Fitting a nanobody to the cell division protein DedD

This site on DedD, a cell division protein from Streptomycetaceae, posed a problem of mixed chemistry. Hydrophobic side chains lay among acidic and basic ones across helix, strand and loop, so a binder had to cover greasy surface without leaving buried polar groups unpaired.

The target sequence was: MFEGKKDRPCWDCYFLELAKVAALRGDCIRKKVGAVLVRPDHRAVITGYNGSEPGGPSCLEGECERCLSDVPAGTGYEGCVEYHAEHNALMWARPEDRIGATLFVTFEPCTDCRKLIRGVGVSSVVWLNHGSLIRRWSI

The starting nanobody was: QVQLQESGGGLVEAGGSLRLSCLGSGLTGGFDLRGWFRQAPGKEREFVASIFIFRGSTNYADSVKGRFTISRDNAKNTVYLQMSSLKPEDTAVYYCAGQYDAYTEVWGQGTQVTVSS

Co-folded model of the target and the binder:
Amino acid sequence: MFEGKKDRPCWDCYFLELAKVAALRGDCIRKKVGAVLVRPDHRAVITGYNGSEPGGPSCLEGECERCLSDVPAGTGYEGCVEYHAEHNALMWARPEDRIGATLFVTFEPCTDCRKLIRGVGVSSVVWLNHGSLIRRWSI
Amino acid sequence: QVQLQESGGGLVEAGGSLRLSCLGSGLTGGFDLRGWFRQAPGKEREFVASIFIFRGSTNYADSVKGRFTISRDNAKNTVYLQMSSLKPEDTAVYYCAGQYDAYTEVWGQGTQVTVSS
Repeated sequence: MFEGKKDRPCWDCYFLELAKVAALRGDCIRKKVGAVLVRPDHRAVITGYNGSEPGGPSCLEGECERCLSDVPAGTGYEGCVEYHAEHNALMWARPEDRIGATLFVTFEPCTDCRKLIRGVGVSSVVWLNHGSLIRRWSI
Repeated sequence: QVQLQESGGGLVEAGGSLRLSCLGSGLTGGFDLRGWFRQAPGKEREFVASIFIFRGSTNYADSVKGRFTISRDNAKNTVYLQMSSLKPEDTAVYYCAGQYDAYTEVWGQGTQVTVSS
């Protein structure tokens, strides 16, 4: 019972938990990442998780050289056959749903993802890195 | 404003157990994410564990998985860290923290945990 508390989570926590659920579908041996794109009116538009295009190679099925290699986490992405959760969410979102939107991600976006996010008109990114504190990038 | 108060720190033998408490006050009903961090002398503060208060979903640093358990008692606005199988390298000042969202972040004063060999 939450005496004196809200009976619903805050928007940031709500959407971060949705992104954590999306991450469960991540197709990466090393790291499962999830994302959800949310309009300014708080409507979730689409989720994404790290994985290949539909019908493409699978890291969990041993079809990704980067994920099976010894390269450190966060490096060697050029050998990976899978898209990041951010890319998958944004690639399949309609242009009008990206403008002014907030992207919630379970892990800090990399440099390449940050360029894409800015380029498609997203207004902010919120993430929960390694279970740590909530962080935000306002664009 | 929300204030966070840690308690339960102290001296414990290696292999022992200790429970830390983090009591929230003020506008604590709005804080959905609570967590524990620690800082050893000469080292950077590091993440230990976190919990989403509403649903109870948890996250742990790899170094403490299987040994530490974070939990909450929402009626008391308290978050706990149950530490077991303690090692000398767990010696640190333990801080609790809370967030309402990305803009609001509150830290406790810290409680010392010392694990003797």

All structures here were modelled, so every effect on binding is a prediction, not a measurement. Residues are numbered sequentially along each chain rather than by an antibody scheme, and all substitutions belong to the binder.

The first design combined R55K in CDR2 with Q99A and Y103R in CDR3, and its predicted affinity fell sharply. No reliable pose emerged. Arg55 had only grazed the target, but Gln99 had hydrogen-bonded to the backbone of target Ile134, and Tyr103 to target Arg136. Alanine's side chain cannot make such a bond, and arginine at 103 would face a like charge, so either could have contributed.

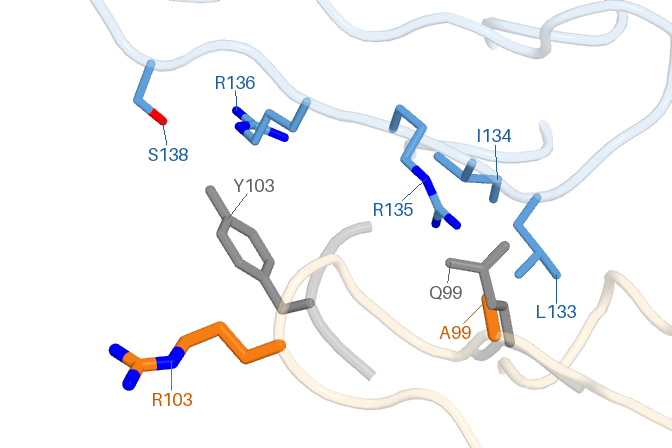
Q99A and Y103R are laid onto the earlier pose, with old side chains gray, new ones orange, and target residues, including Ile134 and Arg136, blue. These views use one predicted model apiece and draw its polar contacts as dashes; the discussion ignores those that don't recur across predictions.

When G29T and G30S in CDR1 and Y100R in CDR3 were introduced into the starting nanobody, predicted binding improved. Thr29 and Ser30 only brushed target Lys6, and Arg100 rested against target Cys10 as the tyrosine had. These contacts did not explain the gain. The design became the baseline, the best so far on which further substitutions were made.

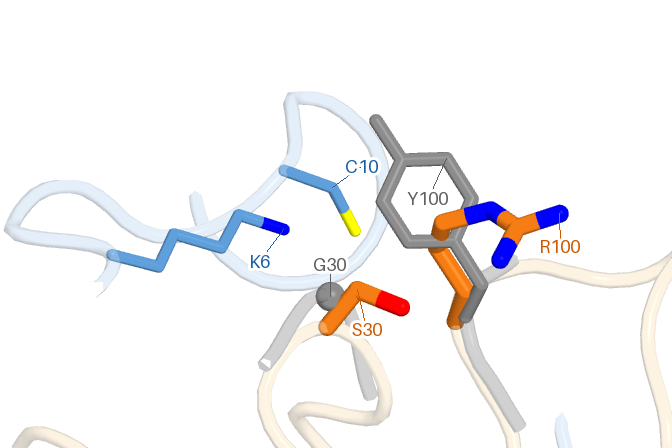
Y100R and G30S are shown with target Lys6 and Cys10.

The D32W and L33W variant, altered in CDR1, was predicted to be a stronger binder than that baseline. Asp32 had formed a salt bridge with target Lys6 and a hydrogen bond to the backbone of target Cys10. Trp32 instead spread across the target's Cys13, Leu16, Glu17, Leu128 and Ile134, hydrogen-bonding to Glu17. Position 33 left target Ile134 for Ser132 and Leu133, bonding to the Ser132 backbone. The pose shifted, and binder Ser50 and Phe52 also engaged target Ser132. Indole rings probably suited this surface by pairing a broad hydrophobic face with a hydrogen-bond donor. Both substitutions were kept.

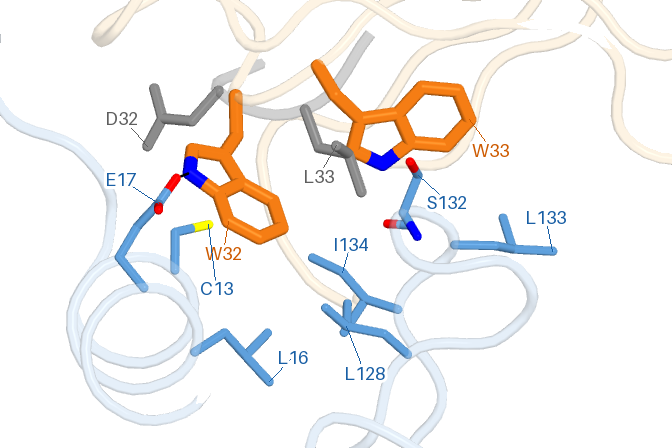
D32W and L33W are shown with target Cys13, Leu16, Glu17, Leu128 and Ser132 to Ile134.

Against the new baseline, W33K with F54M likely lost on binding by a wide margin. The variant could not be placed with confidence. Trp33 had lain along the target strand, and Phe54 in CDR2 against the target loop from Asp7 to Pro9. Flexible chains may have been poor replacements for those flat rings.

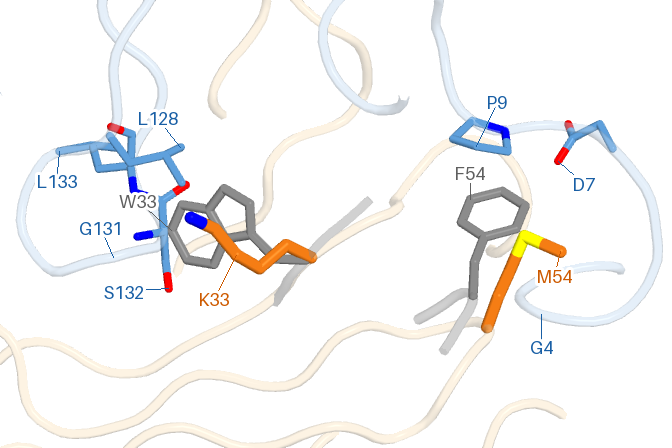
W33K and F54M are laid onto the earlier pose near target Asp7, Pro9, Ser132 and Leu133.

With S50A, F52M and F54L in CDR2 and D101E in CDR3, the complex was predicted to hold far less tightly, and its pose was uncertain. Ser50 and Phe52 had met target Ser132, Phe54 the target loop, and Asp101 target Cys10. Although each exchange was fairly conservative, together they removed a bonding hydroxyl and aromatic surface, a plausible cost.

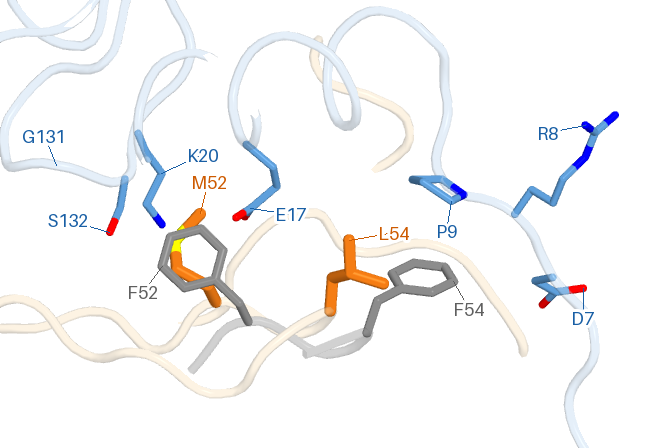
F52M and F54L are shown with target Asp7 to Pro9, Lys20 and Ser132.

Within the binder, W32N and I53Y greatly decreased computed affinity, leaving no dependable pose. Ile53 in CDR2 had made no lasting contact, whereas Trp32 had bridged the target's helix and strand. Asparagine was probably too small to do that, though the added tyrosine may also have interfered.

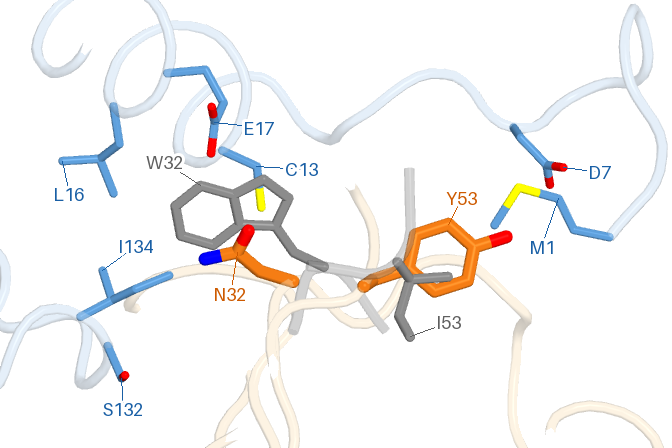
W32N and I53Y are shown with target Cys13, Leu16, Glu17 and Ile134.

When I53H, N59A and A102F entered the baseline, predicted binding declined steeply, and no convincing complex formed. Asn59 in CDR2 had hydrogen-bonded to target Ser132 and the backbone of target His130, which a methyl group cannot do. Ala102 had touched target Ile134, but the effect of enlarging it could not be separated from the other changes.

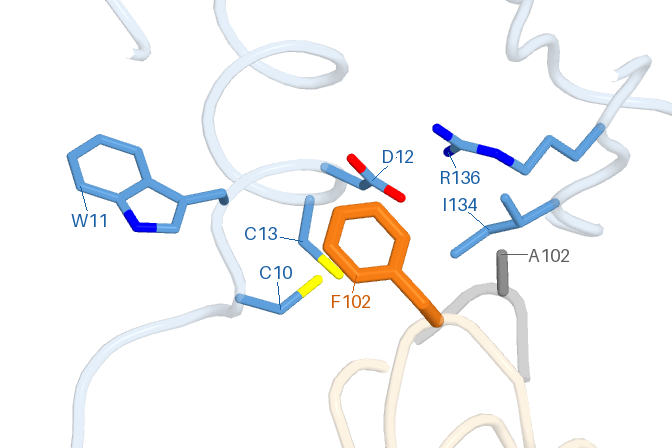
A102F is laid onto the earlier pose near target Cys10 to Cys13, Ile134 and Arg136.

The variant carrying L27I and T28R in CDR1 and R100P in CDR3 was modelled as a much weaker binder. Positions 27 and 28 had no stable target contact before or after, and proline gave up only Arg100's faint touch on target Cys10 and Cys13. Elsewhere, binder Ala102 reached target Asp12, while binder Phe37 and Asn59 lost contacts with target His130. Proline restricts the backbone, so a reshaped CDR3 was one possible cause.

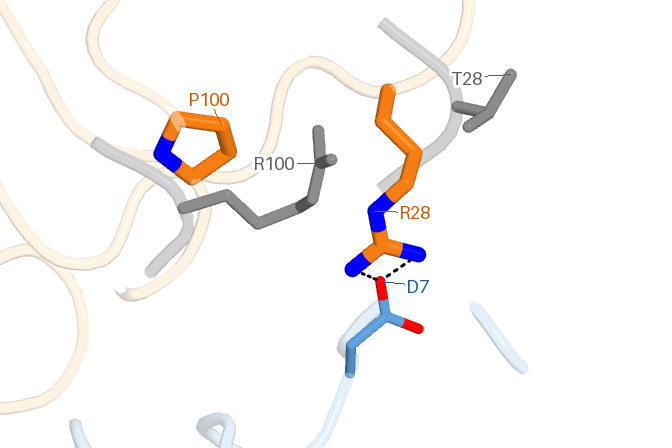
T28R and R100P are shown with target Asp7.

Against the baseline, W32R with D101N likely lost heavily on binding. No trustworthy pose was found. Arginine might in principle pair with target Glu17, but it would bring a charge onto the hydrophobic residues that Trp32 had covered. Asp101, beside target Cys10, lost its charge at the same time, so the cause remained open.

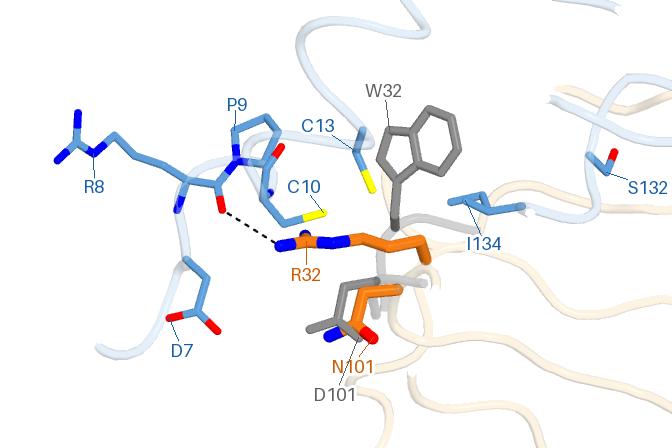
W32R and D101N are shown with target Cys10, Cys13, Ser132 and Ile134.

The S30N and Y103H variant was expected to bind about as tightly as the baseline. Ser30's hydrogen bond to the backbone of target Gly4 disappeared, and His103 scarcely reached target Arg136, to which Tyr103 had bonded. Those bonds apparently added little, perhaps because water could replace them. The baseline stayed unchanged.

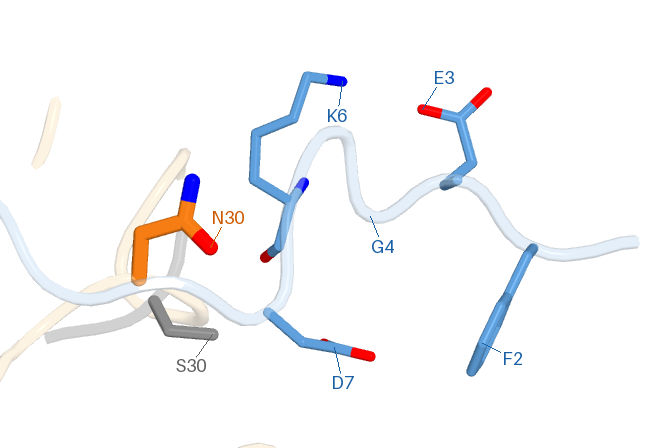
S30N is shown with target Gly4, Lys6 and Asp7.

Together, S30D and Q99L lowered predicted affinity severely and left the pose unresolved. Leucine could not reproduce Gln99's hydrogen bond to the backbone of target Ile134, and aspartate added a charge near the target's N-terminal loop. As with Q99A, the result suggested that the amide mattered, although neither design changed it alone.

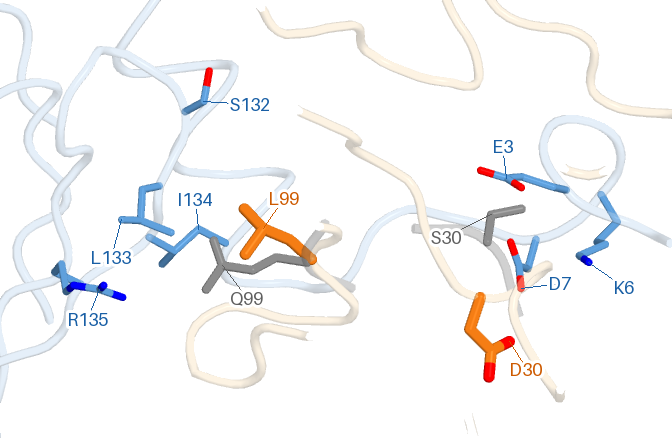
Q99L and S30D are laid onto the earlier pose near target Glu3, Asp7 and Ile134.

When F54Y and R55A in CDR2 and A102V and Y103D in CDR3 were introduced, modelled binding improved. Tyr54 preserved the ring's fit against the target loop and added hydrogen bonds to its Asp7 and the backbone of its Arg8. Val102 extended alanine's contact with target Ile134 to Arg135 and Arg136. Asp103 formed a salt bridge with target Arg136, while Ala55 surrendered the one Arg55 had been making with target Glu17. The added contacts seemingly outweighed that loss, and all four substitutions passed into the baseline.

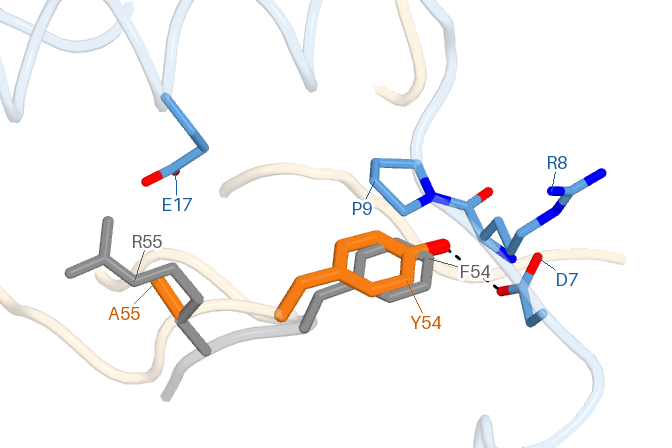
F54Y and R55A are shown with target Asp7, Arg8, Pro9 and Glu17.

The S30A and V102F variant, built from this baseline, was predicted to be neither clearly stronger nor weaker. Ser30 had by now bonded to target Asp7 through both side chain and backbone, and alanine retained the backbone bond. Phe102 covered the same target residues as valine, suggesting room for extra bulk but little reward. Neither substitution was kept.

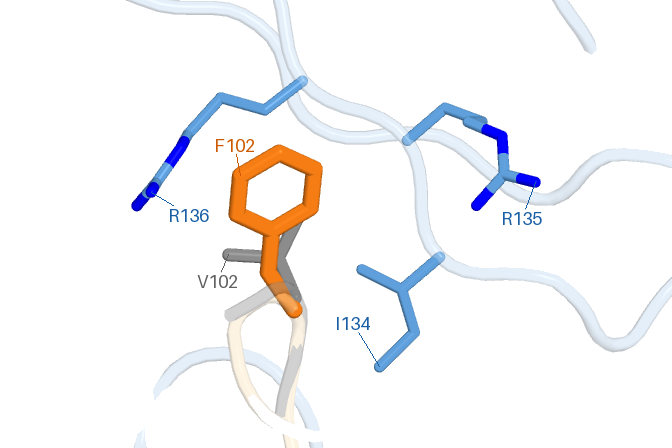
V102F is shown with target Ile134, Arg135 and Arg136.

Against the baseline, the combination of W32K, A55R, V102W and E105Y likely lost badly on binding. It had no credible pose. Lysine removed Trp32's broad ring, tyrosine could not sustain the salt bridge from CDR3's Glu105 to target Arg135, and tryptophan at 102 may have crowded the target strand. Restoring Arg55 did not rescue the design.

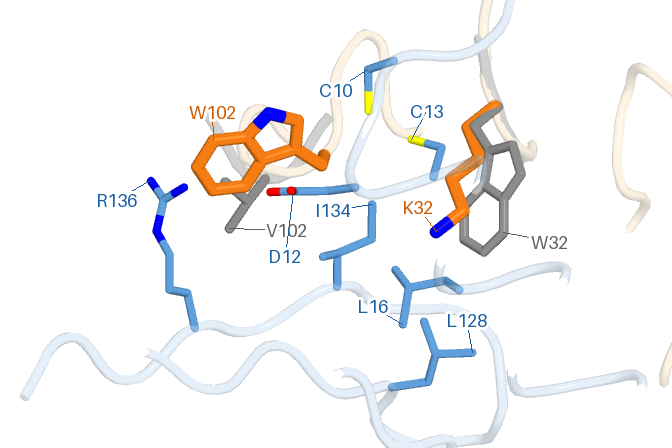
W32K and V102W are laid onto the earlier pose near target Cys13, Leu16, Ile134 and Arg136.

With F52L, R100L and D103N, the modelled complex held far less tightly than the baseline. Leu52 kept phenylalanine's contacts with target Lys20 and Ser132, and position 100 remained marginal. Neutral Asn103, however, lost the salt bridge to target Arg136, and binder Trp32 and Trp33 lost their existing hydrogen bonds, with Trp32 bonding to the backbone of target Ser132 instead. Both the missing charge and this rearrangement may have mattered.

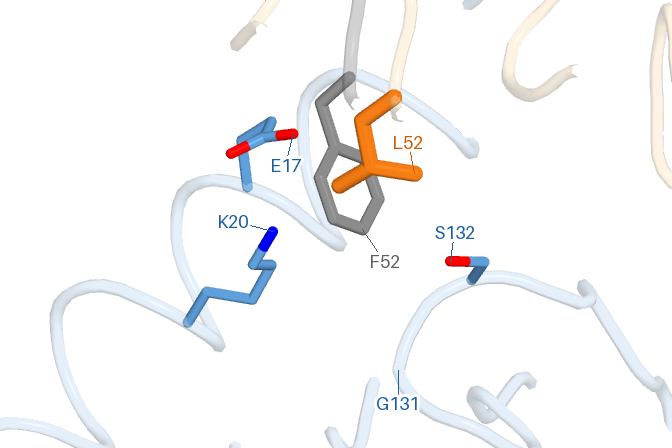
F52L is shown with target Glu17, Lys20, Gly131 and Ser132.

Within the binder, S30N, S57T and E105P caused a large drop in predicted affinity. Asn30 lost serine's bonds to target Asp7, while position 57 in CDR2 still only skimmed target Lys20. Pro105 stayed against target Leu133 but lacked the salt bridge to target Arg135, and binder Val102 slipped from target Arg135 and Arg136 toward Asp12. CDR3 had probably loosened its hold on the strand.

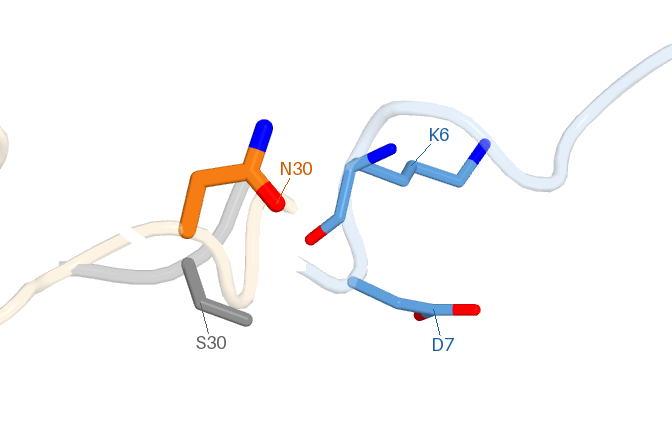
S30N is shown with target Lys6 and Asp7.

The best design overall therefore carried G29T, G30S, D32W, L33W, F54Y, R55A, Y100R, A102V and Y103D. It was predicted to bind far better than the starting nanobody, through a confidently modelled interface.

Its sequence was: QVQLQESGGGLVEAGGSLRLSCLGSGLTTSFWWRGWFRQAPGKEREFVASIFIYAGSTNYADSVKGRFTISRDNAKNTVYLQMSSLKPEDTAVYYCAGQRDVDTEVWGQGTQVTVSS

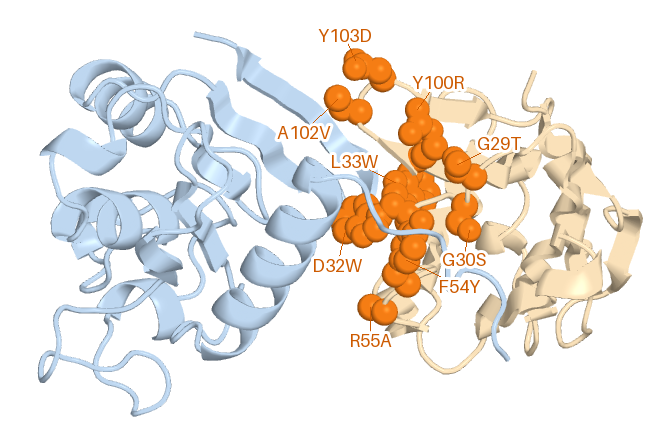
The whole final complex is shown with the target pale blue, the binder pale orange, and side chains that differ from the start as orange spheres.

Since substitutions always came in groups, the preferences of single positions were inferences. The predictions favored large aromatics able to donate hydrogen bonds: binder Trp32 across the target's helix and strand, Trp33 beside target Ser132 and Leu133, and Tyr54 on the target loop from Asp7 to Pro9. Around these, they favored polar side chains at binder Ser50, Asn59 and Gln99 to pair with target Ser132 and nearby backbone. In CDR3 they favored a hydrophobic residue at 102, where valine sufficed, and acids at 103 and 105 facing target Arg136 and Arg135. The changes to avoid were those seen in designs with much weaker predicted binding: small or charged replacements for the tryptophans, loss of the rings at 52 and 54, removal of the amides at 59 and 99 or the acids at 103 and 105, and proline at 100 or 105.